Side-chain swaps in a nanobody against arsenate reductase

Target, arsenate reductase from a Rhodospirillaceae bacterium: MIYMYGLKNCDSCRKAIKWLSTESIPLMFHDFSTQGLDPKKLDGWLIKTDWNVLLNRRSMTWRKIQDLKKQDLNKARARDLMLAHFNLIKRPVFEIQKKVLIGATLDIFNMIEKLNRR

Starting nanobody: QVQLVESGGGLVQPGGSLRLSCAASGFTLNGAFVNWYRQVPGQGLEWVTSIDLFGPKQYADSVKGRFTVSRDNPKSTVSLQMNSLKPEDTGVYYCMAWTVEDIDNDHWGQGTQVTVSS

Co-folded model of the target and the binder:
Amino acid sequence: MIYMYGLKNCDSCRKAIKWLSTESIPLMFHDFSTQGLDPKKLDGWLIKTDWNVLLNRRSMTWRKIQDLKKQDLNKARARDLMLAHFNLIKRPVFEIQKKVLIGATLDIFNMIEKLNRR
Amino acid sequence: QVQLVESGGGLVQPGGSLRLSCAASGFTLNGAFVNWYRQVPGQGLEWVTSIDLFGPKQYADSVKGRFTVSRDNPKSTVSLQMNSLKPEDTGVYYCMAWTVEDIDNDHWGQGTQVTVSS
Repeated sequence: MIYMYGLKNCDSCRKAIKWLSTESIPLMFHDFSTQGLDPKKLDGWLIKTDWNVLLNRRSMTWRKIQDLKKQDLNKARARDLMLAHFNLIKRPVFEIQKKVLIGATLDIFNMIEKLNRR
Repeated sequence: QVQLVESGGGLVQPGGSLRLSCAASGFTLNGAFVNWYRQVPGQGLEWVTSIDLFGPKQYADSVKGRFTVSRDNPKSTVSLQMNSLKPEDTGVYYCMAWTVEDIDNDHWGQGTQVTVSS
């Protein structure tokens, strides 16, 4: 089973959904805006990947956060920011066979295809 | 012309059951993401359940174990079986669908009233 977490109106998520549809791969899609973000899920991703990798610093949400709150970030403070603002999580996040993959690049799609066939 | 029509709402006592139906015309449900939402008076729209790309199902925590979503592709319908109904399940239930080919357009039904009361 492949889980994808993200937003329907995000370009990277749309790219991934189109690719999965073309490959006839079943998908369970969790949209943060309609289904929310479970803190236990985020904590699980932070065990398997670095918070620096997961944190989306390119969003408008990031730019609107006060500079004081962004100084001296660590895992715990980044976690709290991402729980408060799910736009700060890089998208899409894939879960497949207990692995966590981030992004909608060709390399990520190739890994998904390889794992889905095994 | 794309149309979604909900049916099967009504008045039921607590602990009772209802089966909602969502009939689609003008497109096929096989490659669609189909969602059920509910509108509780005085509150926002709440996501209830979905059938995602090629069949995986998801449920809001508040309805898990009580509600079952299913799809009948030959009939172009999606059904929502609601068991062990509670007063807090009262609301207007909407089906919504979107497809990969037309990802920017959400197709909404007009809703069906569900009332759970003694």

The site took in the target's strand residues Y3, Y5 and L27 to H30, helical residues including R14, I17, K18, S21, T34 and Q35, and loop residues M1, K8 and P26. The nanobody's CDR2 lay along the stretch from P26 to F29, while CDR3 faced K8 and the helix bearing R14. Numbering runs sequentially along each chain, without an antibody scheme. All structures and binding outcomes here were computed, and none was measured.

1. The first candidate carried W98L and I103W in CDR3. W98 had rested against target K8, I17 and F29, while I103 touched K8 and R14 and hydrogen-bonded to K8 through its backbone. Predicted affinity was much lower than for the starting design. No reliable bound arrangement emerged. Leucine may have underfilled the space left by the indole, or the new tryptophan may have crowded its neighbours.

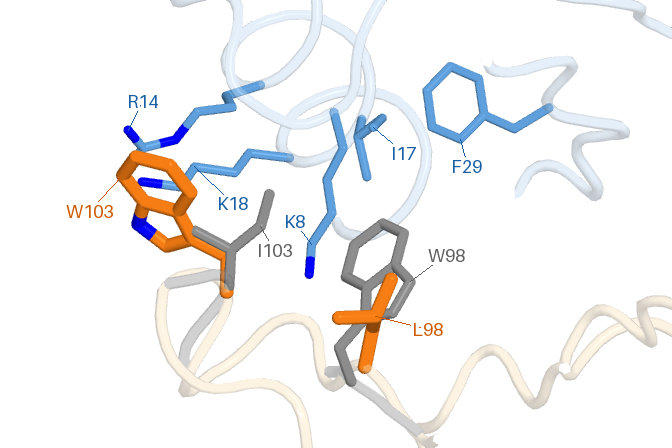
W98L and I103W laid onto the earlier pose, with old side chains gray, new ones orange, and target K8, R14, I17, K18 and F29 blue. Here and below, any dashes link polar atoms that lie close in one sampled model; the description keeps to bonds found in a majority of the models.

2. D104N and D106E altered the CDR3 aspartates that formed salt bridges with target R14 and K8, respectively. The result was a steep fall in predicted affinity, and the nanobody could not be placed with confidence. Removing the charge opposite R14 is a plausible cause, although the longer glutamate could also have fitted poorly.

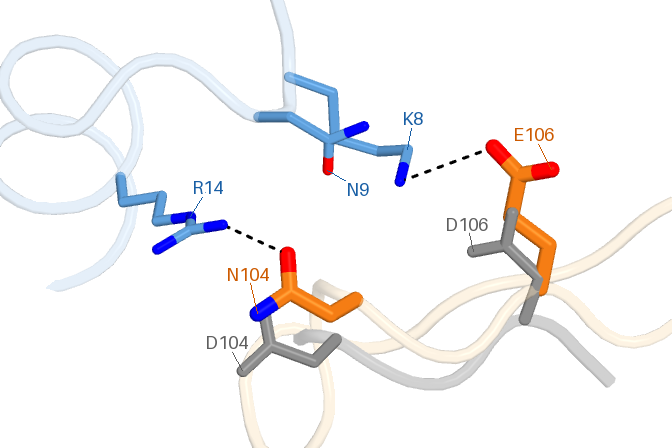
D104N and D106E beside target K8, N9 and R14.

3. In CDR2, D52S was paired with F54K. D52 had touched target M28 and hydrogen-bonded to the F29 backbone, and F54 had covered S21, S24, I25 and P26. Predicted affinity dropped far below that of the running best. The pose was too uncertain to read, so the contacts offered no explanation.

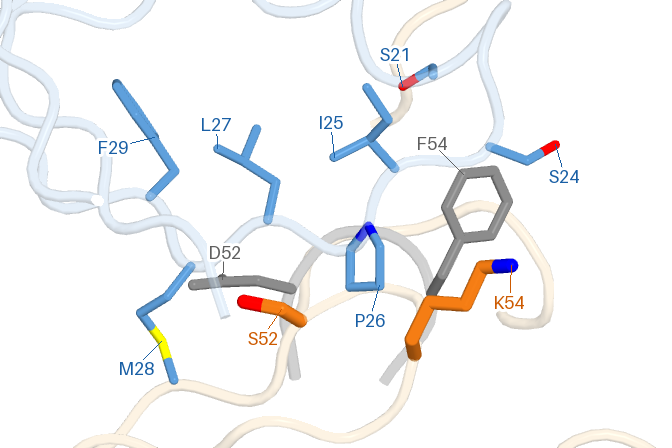
D52S and F54K near target S21 and S24 through F29.

4. L53I and F54L changed neighbouring CDR2 residues. L53 had sat against target L20, S21 and L27, sharing a backbone hydrogen bond with L27, and F54 lay on the patch from S21 to P26. These chemically conservative swaps gave much lower predicted affinity and no dependable pose. Isoleucine branches close to the main chain, which might have disturbed the backbone pairing.

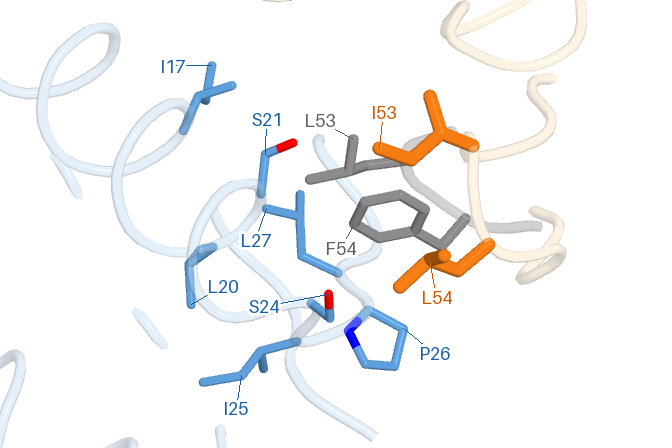
L53I and F54L with target L20, S21, S24, P26 and L27.

5. D52G removed the CDR2 side chain that met target M28 and the F29 backbone, and D106N neutralized the CDR3 partner of target K8. Predicted affinity was higher, and this candidate became the running best. G52 only grazed target L27 and M28, while N106 held K8 by a hydrogen bond. Binder F33 moved off target I17 and onto L27 and M28, framework Y37 gained a hydrogen bond to target T34, and binder L53 left target L20 and S21. Glycine probably let the nanobody settle differently against the strand, though the swaps were not tested separately.

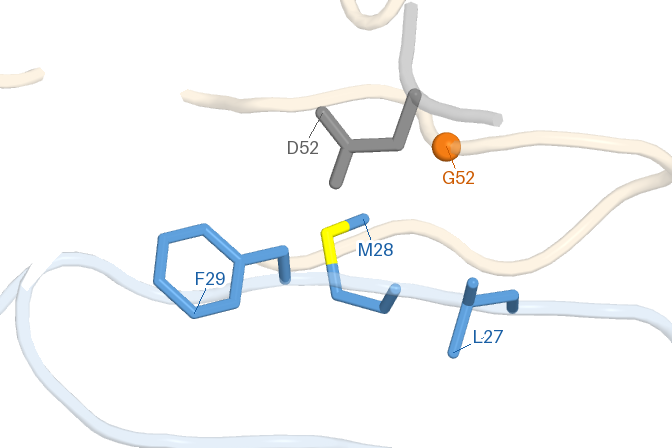
D52G against target L27, M28 and F29.

6. N35V in CDR1 came with S50N in CDR2. N35 had only brushed target Q35, whereas S50 hydrogen-bonded to it and touched M28. Against the new running best, predicted affinity was much lower. V35 found no stable partner, and N50 kept M28 but lacked the bond to Q35. Binder F33 also lost target M28, and binder P56 lost target Y3. Serine's short hydroxyl may suit this space better than an amide.

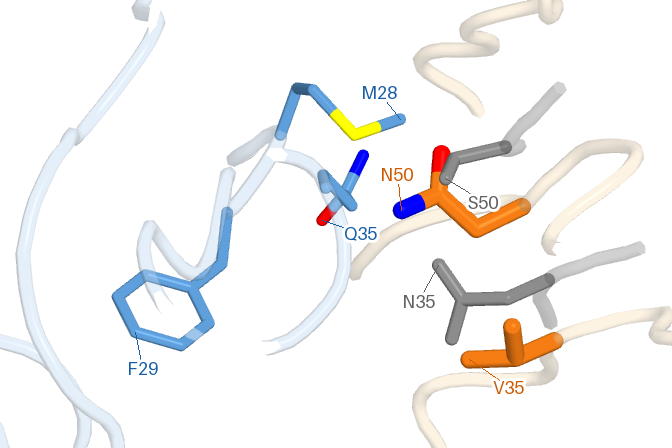
N35V and S50N near target M28, F29 and Q35.

7. P56A replaced the CDR2 proline nestled among target M1, Y3, P26, L27 and M28, and D104G removed the salt bridge partner of target R14. A large loss of predicted affinity followed, with no trustworthy model of the complex. Both swaps removed contact surface and added backbone freedom, so either loop may have lost its shape.

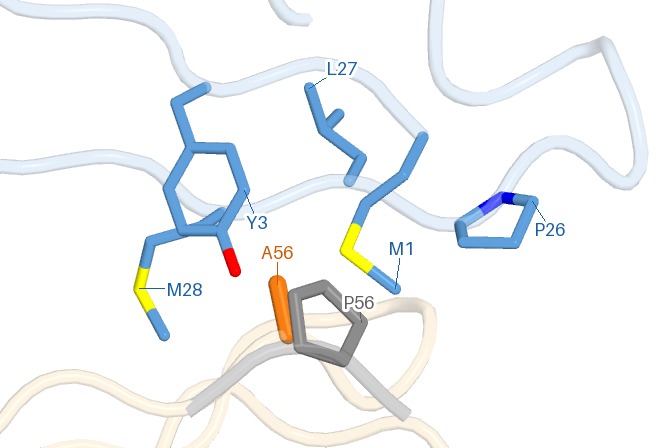
P56A laid onto the earlier pose, among target M1, Y3, P26, L27 and M28.

8. The next candidate combined F54L with D104S. F54 now touched target S24 and P26, and D104 still paired with R14. Predicted affinity fell sharply. L54 kept those neighbours, while S104 offered R14 only a neutral hydrogen bond. Binder W47, P56 and Q58 lost contacts with target H30, Y3 and Y5, respectively. The missing charge seems a likely contributor, though the disturbance reached well beyond it.

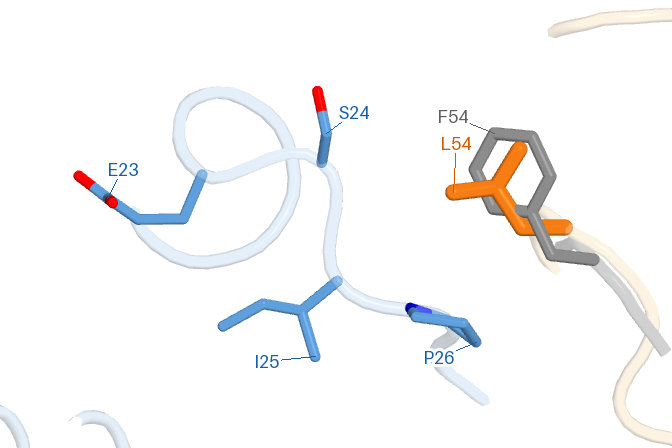
F54L beside target E23, S24, I25 and P26.

9. K57W enlarged a CDR2 residue that had skimmed target Y3 and M28, while W98V shrank the one lying on target K8, I17 and F29. The pair left predicted affinity far lower and the binding mode unresolved. Valine could hardly cover the surface that tryptophan had, but the added bulk at binder position 57 may also have mattered.

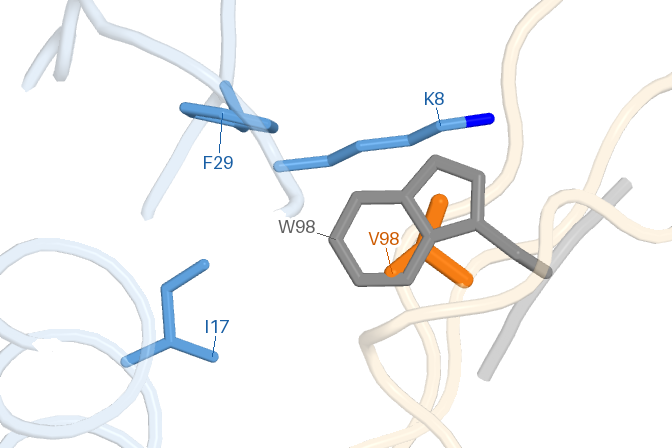
W98V facing target K8, I17 and F29.

10. F54W and Q58I were both in CDR2. F54 had touched target S24 and P26, while Q58 hydrogen-bonded to Y5 and H30 and lay against M28 and H30. Predicted affinity came out much lower. W54 additionally reached target I25, but I58 retained only M28, and binder W47 lost target H30. Extra aromatic surface apparently could not make up for the lost polar contacts.

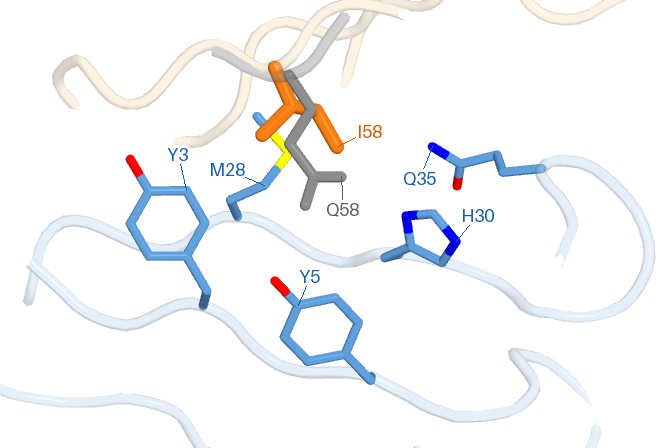
Q58I with target Y3, Y5, M28, H30 and Q35.

11. F54G and Q58E revisited those positions, removing the ring from target S24 and P26 and putting a charge on the partner of target Y5, M28 and H30. This raised predicted affinity, and both swaps were carried into the running best. G54 scarcely reached P26, and E58 concentrated on H30, touching it and hydrogen-bonding to it. A carboxylate is a good acceptor for histidine, and glycine may have eased the loop's turn. Either could account for the gain.

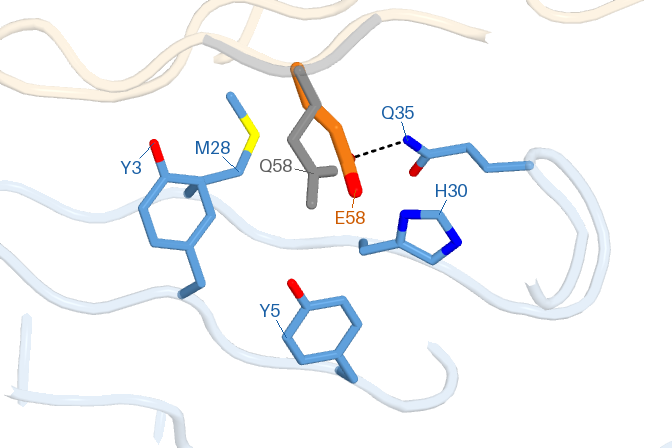
Q58E with target Y3, Y5, M28, H30 and Q35.

12. S50R lengthened the CDR2 residue that touched target M28 and bonded to Q35. I103D put an acid where isoleucine had met target K8, R14 and I17. Predicted affinity was far below the running best. R50 touched M28 and Q35 without the hydrogen bond, and D103 made only glancing contact with R14. Binder V100 gained target R14, but binder F33 slid from target L27 and M28 back to I17, and the bond from binder Y37 to target T34 disappeared. Arginine may have pushed the strand away, and the nearby basic residues perhaps needed isoleucine's nonpolar surface more than another acid.

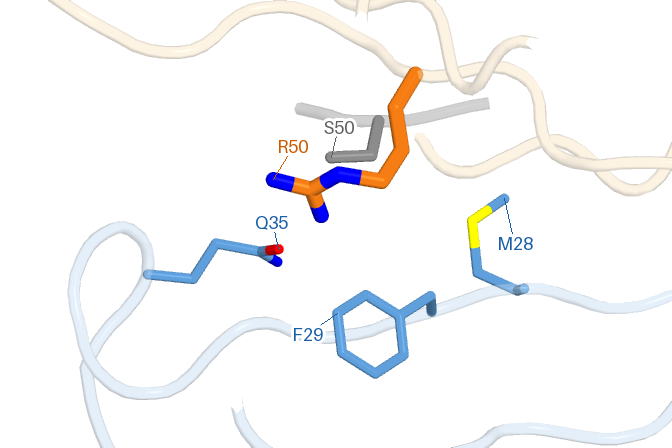
S50R near target M28, F29 and Q35.

13. L53V changed the residue whose backbone paired with target L27, and G54A added a methyl group beside the lightly contacted P26. Small as the swaps were, predicted affinity was much lower. A54 touched P26, but V53 had no lasting contact. Binder F33 lost target M28 and F29, and binder P56 lost target P26. As with isoleucine earlier, branching near the backbone may have upset the pairing with L27.

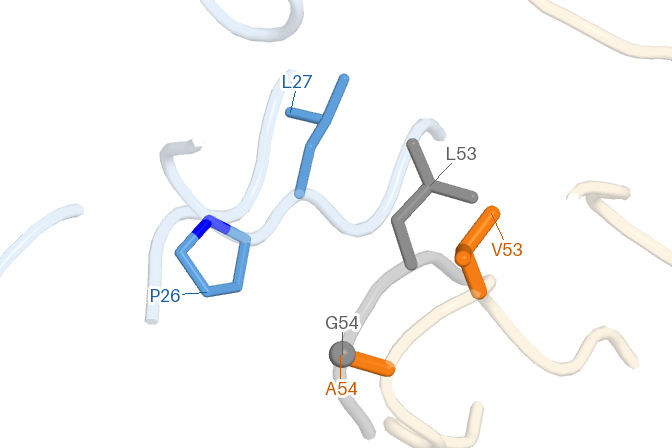
L53V and G54A beside target P26 and L27.

14. G54E was combined with V100M in CDR3. G54 had hardly touched target P26, and V100 had rested on target I17, K18 and S21. Predicted affinity was essentially unchanged, so the running best stood. E54 leaned on P26, M100 exchanged K18 for L20, and binder K57 lost its backbone hydrogen bond to target Y3. Both positions seemed able to accept longer side chains, unless a gain at one masked a loss at the other.

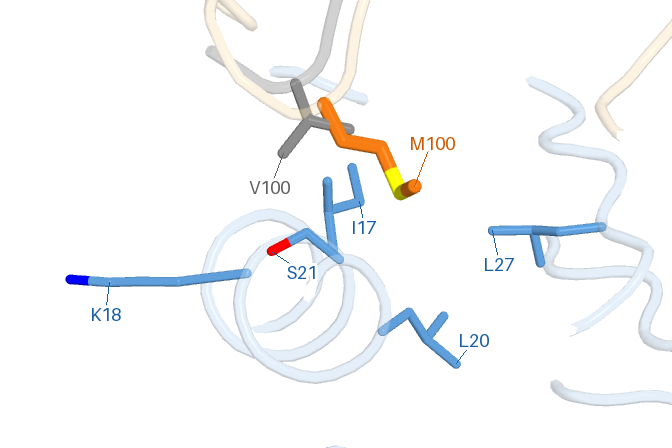
V100M with target I17, K18, L20, S21 and L27.

15. K57A and E58L made adjacent CDR2 residues nonpolar. K57 had bonded to target Y3 through its backbone, and E58 to target H30. Predicted affinity suffered a large drop. A57 stayed only loosely near Y3 and M28, while L58 touched Y3, M28 and H30 without a hydrogen bond. Binder Y37 lost target T34, and binder P56 lost target P26. Here too, nonpolar contact appeared a poor substitute for polar pairing.

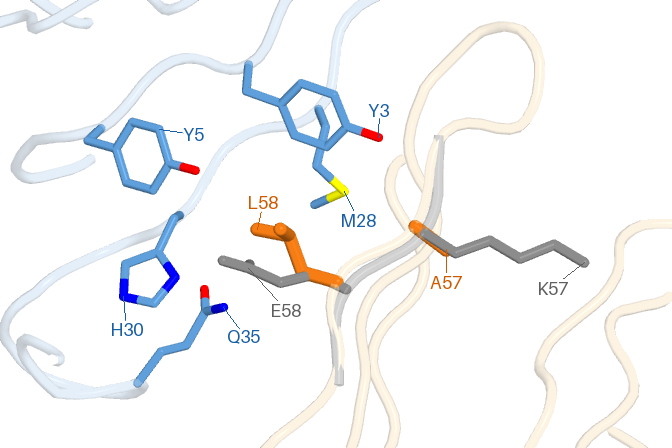
K57A and E58L near target Y3, Y5, M28, H30 and Q35.

16. E58S shortened the partner of target H30, and W98V removed the indole from target K8, I17 and F29. With both in place, predicted affinity was far lower and no convincing pose was found. Every candidate lacking W98 had ended this way, which suggests a need for the large ring, although each carried a second swap.

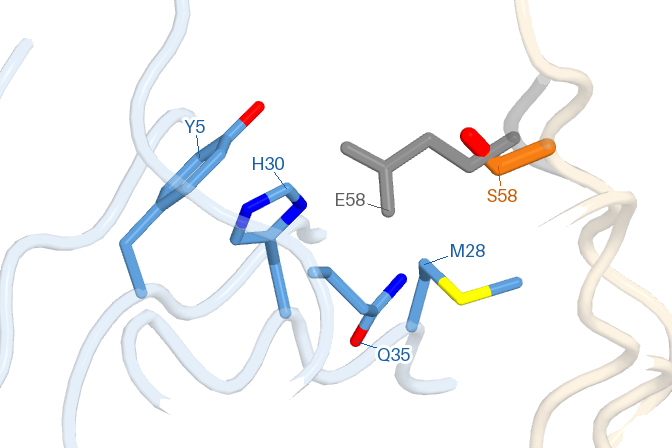
E58S near target Y5, M28, H30 and Q35.

17. G52D and E58Q restored the starting residues where glycine had grazed target L27 and M28 and glutamate had bonded to H30. Predicted affinity fell a long way. D52 and Q58 both touched target M28 and bonded to the F29 backbone, and Q58 also bonded to Q35. Binder F33 returned from target L27 and M28 to I17, binder L53 regained target L20 and S21, and binder Y37 lost its bond to target T34. The original seating had come back with N106 still present, supporting the idea that G52 had allowed the earlier shift.

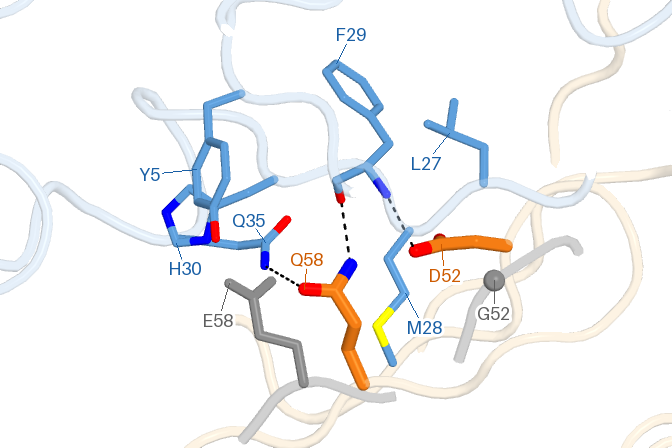
G52D and E58Q with target Y5, L27 through H30, and Q35.

18. F33L in CDR1 was paired with P56A. F33 had spanned target L27, M28 and F29, and P56 had met M1, Y3, P26, L27 and M28. Predicted affinity was lower. L33 lost M28, and A56 lost P26 and L27. Binder L53 picked up target P26, and target K18 passed from binder V100 to I103. The smaller side chains probably covered the strand less completely.

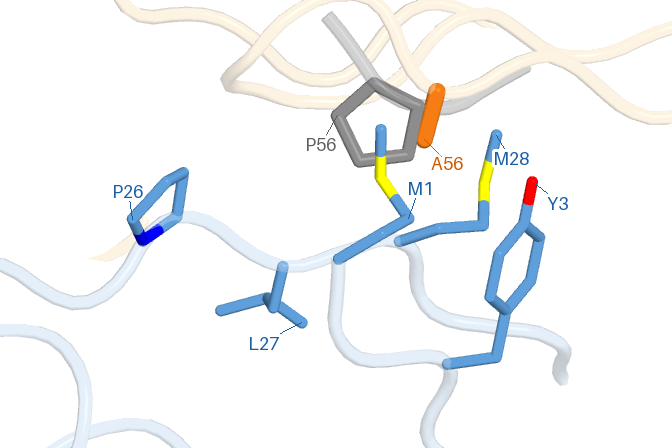
P56A among target M1, Y3, P26, L27 and M28.

The best design overall was candidate 11, carrying D52G, F54G, Q58E and D106N. Its predicted affinity was much higher than that of the start, and its interface was modelled with confidence.

Final nanobody: QVQLVESGGGLVQPGGSLRLSCAASGFTLNGAFVNWYRQVPGQGLEWVTSIGLGGPKEYADSVKGRFTVSRDNPKSTVSLQMNSLKPEDTGVYYCMAWTVEDIDNNHWGQGTQVTVSS

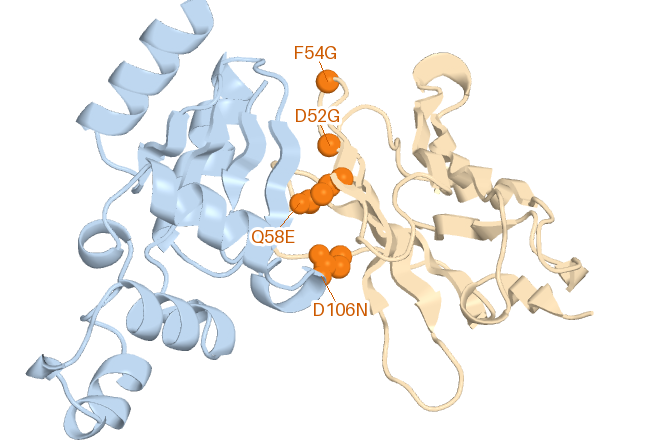
The final complex, with the target pale blue, the nanobody pale orange, and side chains that differ from the start as orange spheres.

The predictions favored close coverage of the target's L27 to F29 strand by binder F33 and P56, with glycine leaving room at position 52 and L53 pairing its backbone with target L27. Binder position 54 did not need an aromatic ring. Around this core they favored polar partners: binder E58 for target H30, a small S50 for target Q35, Y37 for target T34, and the K57 backbone for target Y3. In CDR3 they favored a large aromatic at 98, nonpolar residues at 100 and 103 against the helix, and an acid at 104 for target R14, while a neutral amide at 106 sufficed for target K8. Binder D61 remained near the like-charged target D38, a possible repulsion that went untested.

Because swaps came in pairs, the warnings for single positions are inferences. The predictions argued against bulk at binder position 50, branching near the backbone at 53, nonpolar residues at 58, smaller residues at 33, 56 or 98, and loss of the charge at 104.